User: The target is the bacterial phosphorylated carbohydrates phosphatase TM_1254.

Target sequence: MEKSKLVICDLDGTLFDTRRVNYMAYREAIERAGLPVIFDYDIYVEKCWGPTYRGFLPIMGVPENRFEEIHDAKKLYYEENLKYATENTHLFNIIKAMKNEYHTAVVTSGSSNSKDILRYFGRLELFDVIFTIDDVKNGKPDPEGFLKAMEYFKVKPEDTIIFEDSDVGLAAARKTGASICVVDDFK

Starting minibinder: MTKEERKKLIKEIFKIYGDNPETEEDFEILDKFLKHNRFDPNVSEDQMLEVMKLYMKEEKKLKK

Backbone model:
């Protein structure tokens, strides 16, 4: 019998703590762009983890006309800093336990880098599909990504459980009617 | 959730379905689950139990 249930995971803050990876990538991007690095990791976590990049780049000292340059450069340095990520081994063990009975998906607000971190830690094969920000018109808190995963597998919300950690991700998940497990471990 | 609150929740979920964790190690595995994850209020007791049983089985396999 084909699987009739679905588990969906967010990535950043849920499957991985990527705060240090992103910090290091932005630090490198800013430094190489000839801008002074005026923040440390503690400032990054306190003031830059949560807002969109347009919201936090001014805090990092980046002028508005260079936002896209720095954000794009950060993507280049993300991969070389993957060693600084902490995987949520506990959650990966839960997903591994569920995989024989559940379809498995990632729905992330991240970009193509999302597959890179899963591959780096040898976790890519645990997920049947990965939907990134590039796969939706409307990002979280819009439920589109979660609903797309359900439609892909033809699984109803009542047969779906979503693992999420963020306010915006939980807002999206709650609009679907799926069961929700809030992840606390990395914080 | 405090450790005492997690122990109470584990007992209530398993008691409803006629199952009990049999050892202190069983409780510690399930406590670890609840320490890192919180079920939202809308999650059915059947789903909670199913996920926790699957997790406990996998964790015992990894400890061998």
């Amino acid at each position: 019998m084909e699987k009739s249930k679905l588990v969906i995971c967010d990535l950043d803050g849920t499957l991985f703590d990527t705060r240090r990876v992103n910090y290091m990538a932005y630090r490198e991007a800013i430094e190489r762009a000839g801008l002074p690095v005026i923040f440390d990791y503690d400032i990054y976590v306190e003031k830059c983890w949560g807002p969109t990049y347009r919201g936090f780049l001014p805090i990092m000292g980046v002028p508005e006309n260079r936002f896209e340059e720095i954000h794009d450069a950060k993507k280049l340095y993300y991969e070389e800093n993957l060693k600084y990520a902490t995987e949520n081994t506990h959650l990966f063990n839960i997903i591994k336990a569920m995989k024989n009975e559940y379809h498995t998906a990632v729905v992330t607000s991240g970009s193509s880098n999302s597959k890179d971190i899963l591959r780096y830690f040898g976790r890519l094969e645990l997920f049947d599909v990965i939907f990134t920000i590039d796969d939706v018109k409307n990002g979280k808190p819009d439920p589109e990504g979660f609903l797309k995963a359900m439609e892909y597998f033809k699984v109803k919300p009542e047969d779906t459980i979503i693992f999420e950690d963020s306010d915006v991700g939980l807002a999206a998940a709650r609009k679907t009617g799926a069961s929700i497990c809030v992840v606390d471990d990395f914080k | 959730m405090t450790k005492e609150e997690r122990k109470k929740l584990i007992k209530e979920i398993f008691k409803i379905y006629g199952d009990n964790p049999e050892t202190e190690e069983d409780f510690e595995i399930l406590d670890k689950f609840l320490k890192h994850n919180r079920f939202d209020p809308n999650v059915s007791e059947d789903q909670m139990l199913e996920v926790m049983k699957l997790y406990m089985k996998e964790e015992k396999k990894l400890k061998k």

Model: All structures and binding effects here are predictions from modelled interfaces, not measurements.

User: What do p.Val51Lys and p.Tyr55Gln do together in the binder's third helix?

Model: Predicted affinity decreases sharply. Originally, binder Val51 rests against target Met98, while binder Tyr55 lies against target His90 and Ile94 and hydrogen-bonds to the histidine. The mutant has no reliable bound arrangement. Charged and polar replacements probably suit this largely hydrophobic surface poorly, though their effects cannot be separated. The starting design remains the incumbent.

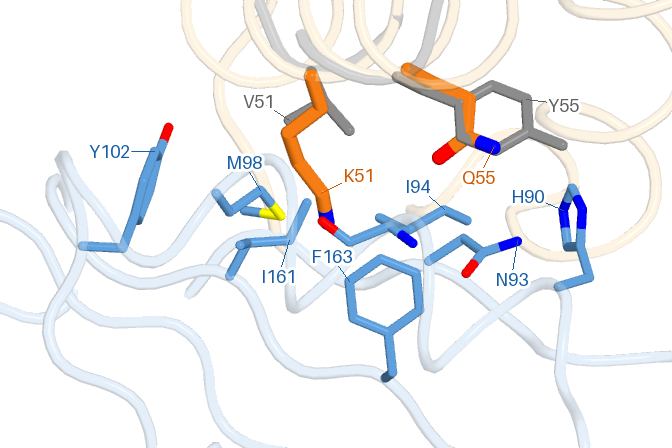
Binder p.Val51Lys and p.Tyr55Gln are overlaid on the earlier pose near target His90, Ile94 and Met98, with old side chains gray, new ones orange and target residues blue. In every panel, a dashed line is a polar contact in that particular model; some don't hold up in repeat predictions, and the text doesn't count them.

User: What about p.His36Ile in the second helix with p.Leu54Asn in the third?

Model: The calculation strongly disfavors the pair. Binder His36 normally meets target His90 and Asp185 and forms a backbone hydrogen bond with Asp184; binder Leu54 covers target Ala97 and Met98. The mutant cannot be placed with confidence. Losing the ring, the hydrophobic cover or both could be responsible.

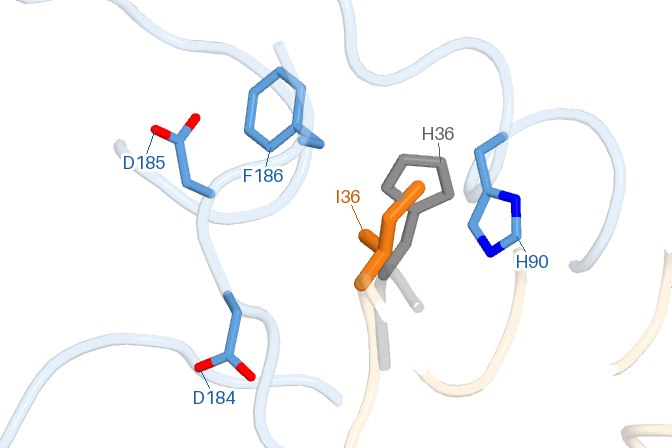
Binder p.His36Ile is shown with target His90, Asp184 and Asp185.

User: And p.Asn37Phe, in the binder's strand?

Model: Predicted affinity is essentially unchanged, so the incumbent stays. The asparagine hydrogen-bonds to target His90 and touches Cys181. Phenylalanine gives up that bond but keeps both neighbors and also reaches target Leu91, Ile94, Phe163 and Val183. Added hydrophobic contact may simply offset the lost polar interaction.

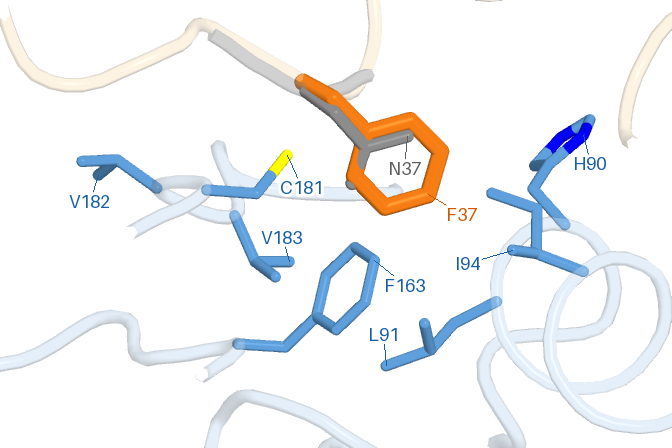
Binder p.Asn37Phe appears among target His90, Leu91, Ile94, Phe163 and Cys181.

User: How does p.His36Tyr fare alongside the strand substitution p.Arg38Glu?

Model: The pair is computed to be neutral and is not kept. Tyrosine preserves the contact with target His90 and the backbone bond to Asp184, while exchanging Asp185 for Phe186. Glutamate loses the arginine's salt bridge to target Asp184 but retains the backbone bond to Val182. Backbone pairing may matter more than charge here, unless the substitutions compensate for each other.

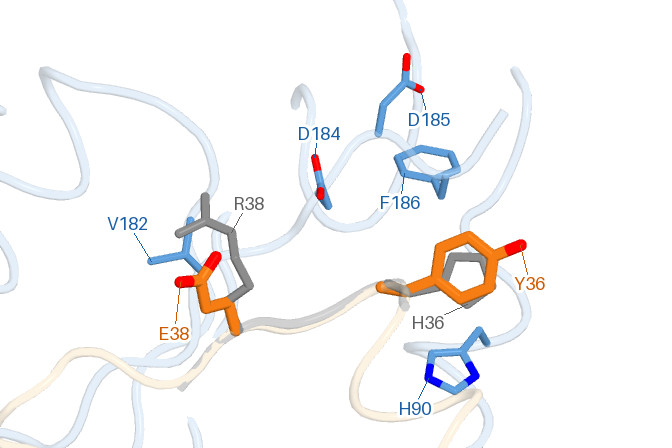
Binder p.His36Tyr and p.Arg38Glu are drawn with target His90, Val182, Asp184 and Phe186.

User: What happens with p.Phe39Tyr, further along the strand?

Model: This mutant is a poorer predicted binder. Either ring touches target Cys181, but the backbone bond between binder His36 and target Asp184 disappears. The added hydroxyl may be awkward in these nonpolar surroundings and disturb the neighboring backbone.

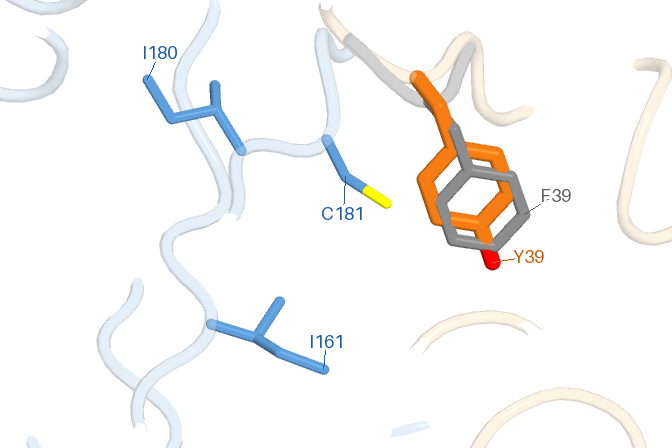
Binder p.Phe39Tyr is shown beside target Ile161, Ile180 and Cys181.

User: What about combining p.Phe33Leu in the second helix, p.Arg38Gln in the strand and p.Asn42Trp in the following loop?

Model: That combination is computed to be highly unfavorable. In the incumbent, binder Phe33 leans on target Ile94, binder Arg38 pairs with target Asp184, and binder Asn42 has no consistent partner. No dependable complex emerges for the mutant, so the cause cannot be assigned to any one substitution.

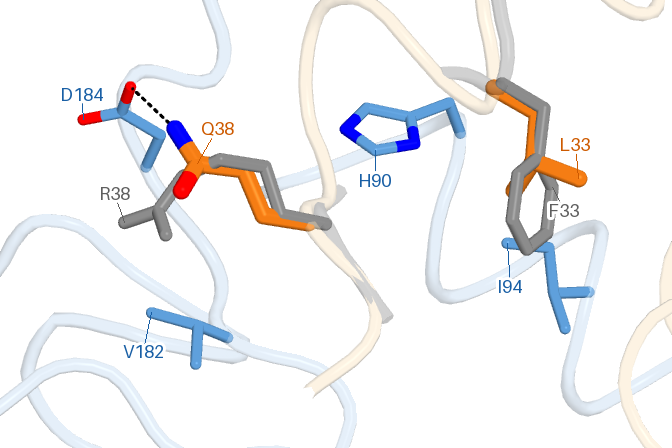
Binder p.Phe33Leu and p.Arg38Gln appear with target His90, Ile94, Val182 and Asp184.

User: And p.Gln47Leu, in the third helix?

Model: Predicted affinity increases, and this mutant becomes the incumbent. The glutamine's hydrogen bond to target Ser179 gives way to leucine packing against target Tyr102 and Asp159. Binder Phe39 also gains contact with target Ile161. A plausible reading is that close nonpolar packing is worth more here than a hydrogen bond for which water competes.

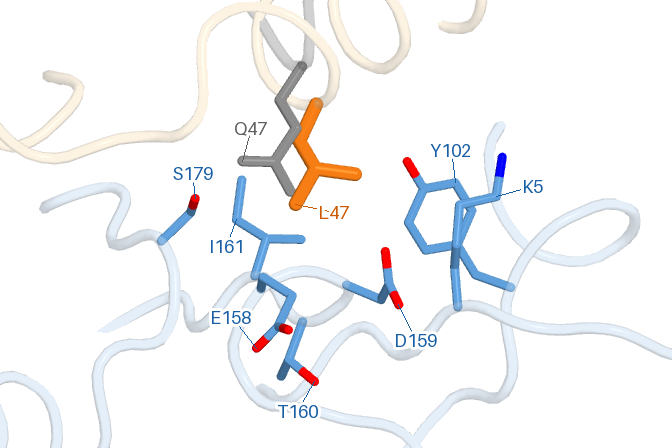
Binder p.Gln47Leu is drawn among target Tyr102, Asp159, Ile161 and Ser179.

User: What does p.Leu62Gln do near that helix's end?

Model: The calculation shows no real preference, and the leucine stays. It only grazes target Asn93, and glutamine merely brushes target Asn93 and Lys96. The position seems too peripheral for this change in polarity to matter.

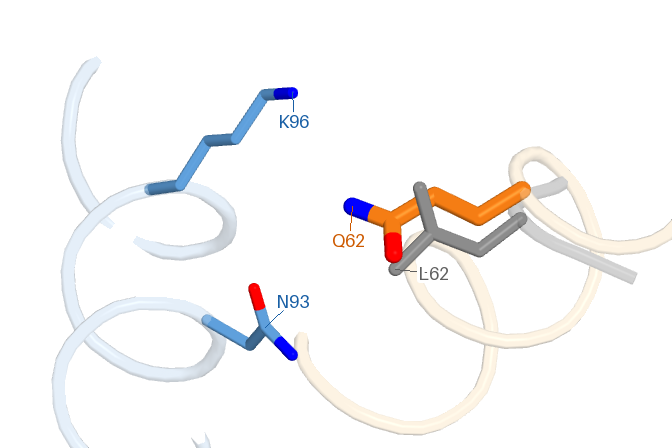
Binder p.Leu62Gln is shown near target Asn93 and Lys96.

User: How about p.Val51Ile with p.Leu54Ser, in the middle of the same helix?

Model: They are disfavored by the calculation. Isoleucine keeps the valine's contact with target Met98 and adds Ile161. However, where the leucine spans target Ala97, Met98 and Glu101, serine reaches only Ala97. The lost coverage is a likely cause, although neither substitution is tested alone.

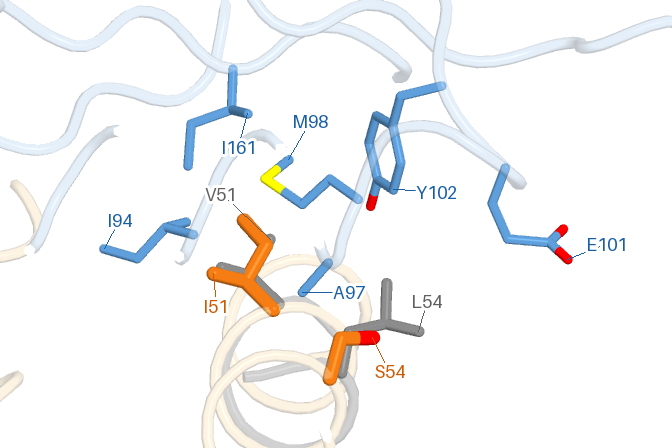
Binder p.Val51Ile and p.Leu54Ser appear with target Ala97, Met98, Glu101 and Ile161.

User: What follows from p.Arg38Lys in the strand?

Model: Predicted affinity holds about level, leaving the incumbent in place. Lysine preserves the salt bridge to target Asp184 and the backbone bond to Val182. It lacks the arginine's packing against that valine, which apparently contributes little.

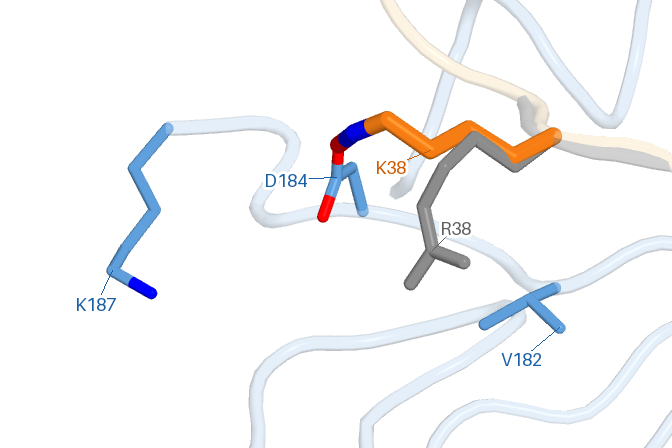
Binder p.Arg38Lys is drawn with target Val182, Asp184 and Lys187.

User: And p.Phe39Asp, next door?

Model: This is a far poorer predicted binder. The phenylalanine sits against target Ile161 and Cys181, whereas aspartate finds no lasting contact. Binder His36 again loses its backbone bond to target Asp184. Together with the tyrosine result, this suggests that a fully nonpolar ring helps seat the binder's strand.

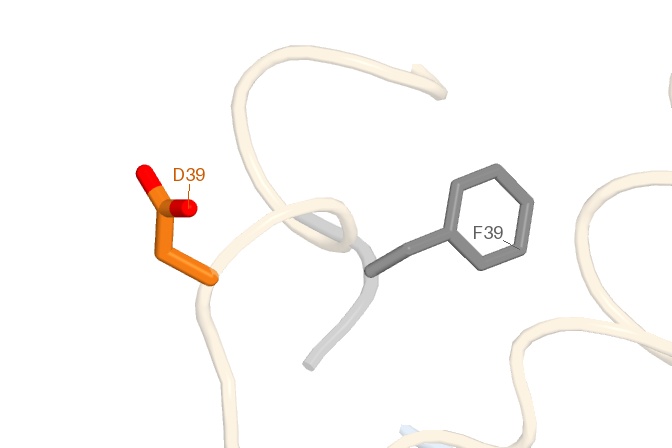
Binder p.Phe39Asp is shown with the old binder overlaid on the new pose and no target residue near enough to draw.

User: What about p.Glu58Gln in the third helix?

Model: It is computed to make little difference and is not carried forward. Both side chains lie against target Ala97, so the negative charge appears unimportant to that contact.

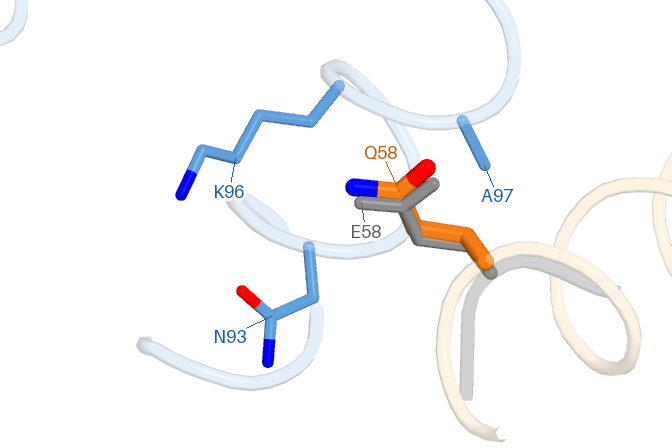
Binder p.Glu58Gln appears beside target Asn93, Lys96 and Ala97.

User: How does p.His36Thr fare on its own?

Model: Predicted affinity decreases steeply. The incumbent's histidine rests on target His90 and bonds through its backbone to target Asp184; with threonine, the binder's placement becomes uncertain. Since the earlier tyrosine mutant is tolerated and the isoleucine mutant is not, a flat ring may fit better than a beta-branched side chain, which also tends to destabilize helices.

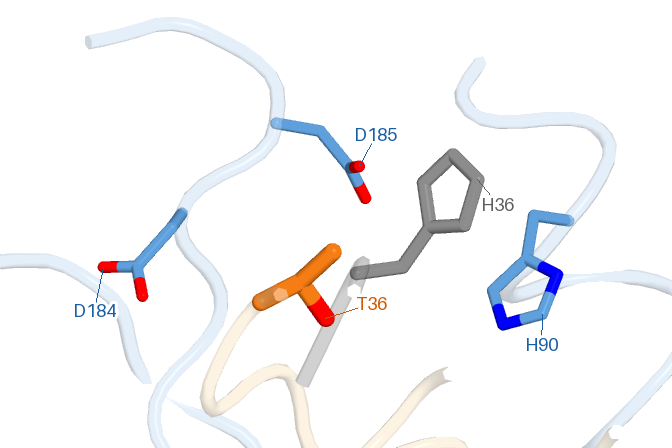
Binder p.His36Thr is overlaid on the earlier pose near target His90, Asp184 and Asp185.

User: What do p.Asp40Glu, just after the strand, and p.Glu58Phe do together?

Model: The calculation favors them, and both join Leu47 in the incumbent. Binder Glu40 keeps the salt bridge to target Arg174 and the backbone bond to Ile180, and its longer side chain also reaches target Val182. Binder Phe58 extends the contact with target Ala97 to Asn93 and Lys96. Broader packing at either site could explain the gain.

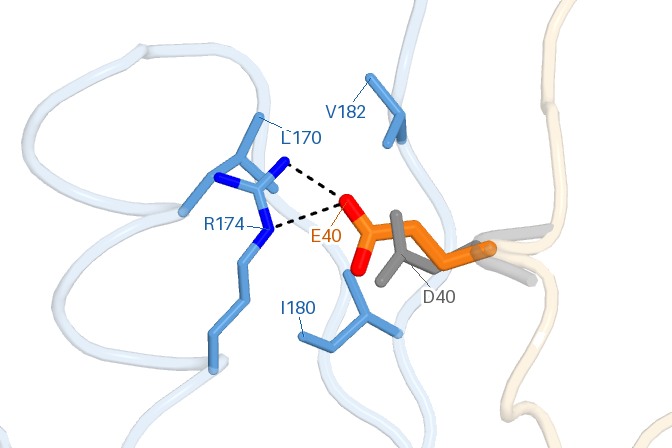
Binder p.Asp40Glu is drawn with target Leu170, Arg174, Ile180 and Val182.

User: What if p.Arg38Lys now accompanies the loop substitution p.Asn42Asp?

Model: The mutant is a comparable predicted binder, so the incumbent stands. Lysine again maintains the salt bridge to target Asp184 and the backbone bond to Val182. Aspartate loses only the asparagine's glancing contact with target Ala178.

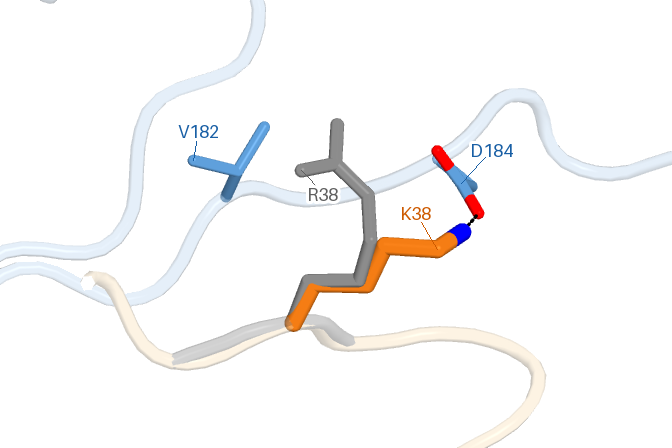
Binder p.Arg38Lys is shown beside target Val182 and Asp184.

User: How about p.Lys15Glu in the first helix, with p.Asp46Glu and p.Leu49Phe in the third?

Model: The set is computed to be favorable, and all three enter the incumbent. None of the original residues touches the target consistently, and afterward only binder Glu46 skims target Lys5. The contacts do not explain this gain.

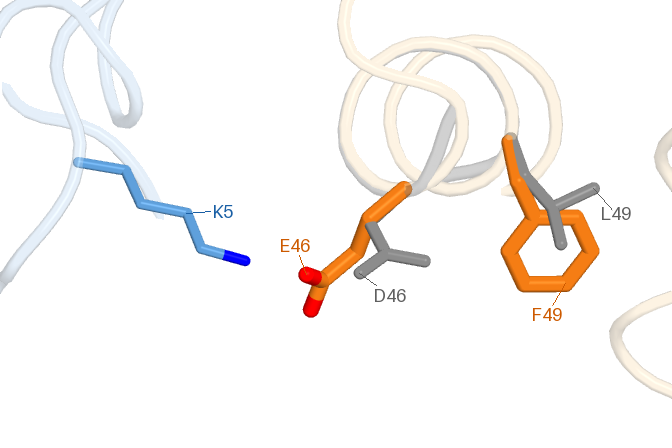
Binder p.Asp46Glu and p.Leu49Phe appear with target Lys5.

User: And p.His36Met, p.Asn37Ile and p.Phe58Asp together?

Model: They are heavily disfavored by the calculation. Methionine retains the histidine's contacts with target His90 and Asp184. Isoleucine loses the asparagine's hydrogen bond to target His90 while adding Phe163 and Val183. Aspartate gives up the phenylalanine's spread over target Asn93, Lys96 and Ala97, scarcely reaching Asn93. Elsewhere, binder Phe39 separates from target Ile161 and binder Leu47 from target Tyr102, suggesting a wider shift that cannot be traced to one substitution.

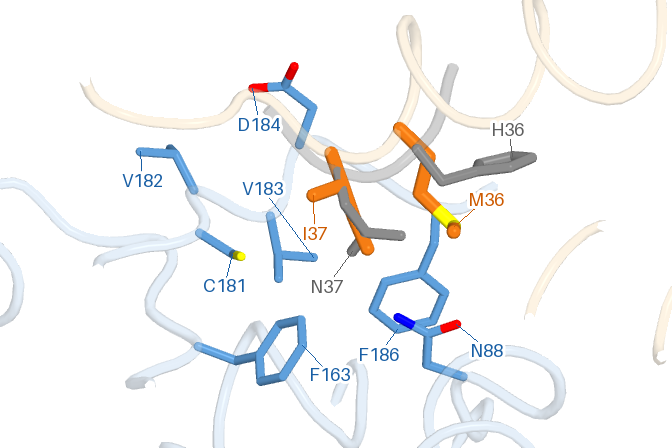
Binder p.His36Met and p.Asn37Ile are drawn with target Phe163, Cys181, Val183 and Asp184.

User: Which design comes out best overall?

Model: The incumbent, carrying p.Lys15Glu, p.Asp40Glu, p.Asp46Glu, p.Gln47Leu, p.Leu49Phe and p.Glu58Phe, is a far better predicted binder than the start, with a confidently modelled interface.

Final sequence: MTKEERKKLIKEIFEIYGDNPETEEDFEILDKFLKHNRFEPNVSEELMFEVMKLYMKFEKKLKK

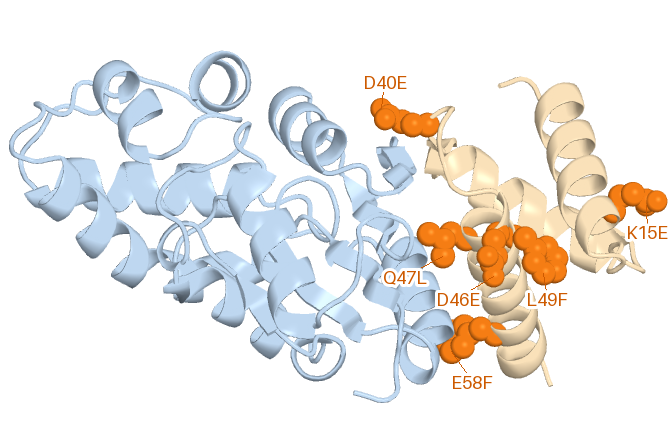
The whole final complex shows the target in pale blue and the binder in pale orange, with side chains that differ from the start as orange spheres.

User: What does this target want from a binder?

Model: The predictions favor backbone pairing along the target's strand, combined with hydrophobic cover over its neighboring helix. Binder residues 36, 38 and 40 make backbone hydrogen bonds to target Asp184, Val182 and Ile180, respectively. This stretch of the binder appears best served by a ring such as histidine at 36, phenylalanine at 39, and an acidic residue at 40 facing target Arg174. Binder position 37 accepts asparagine or phenylalanine, and 38 accepts arginine or lysine.

In the binder's helices, the favored design sets Phe33, Val51, Leu54 and Tyr55 against the target surface around His90, Ile94, Ala97 and Met98, while binder Glu50 forms a salt bridge with target Lys5. Leucine at binder position 47, against target Tyr102, is the only gain isolated to one substitution; binder Glu40 and Phe58 are favored as a pair.

The predictions argue against threonine at binder position 36 and tyrosine or aspartate at 39. Less certainly, because those substitutions come in combinations, they also discourage replacing the binder's hydrophobic side chains at 51, 54, 55 and 58 with polar or charged ones.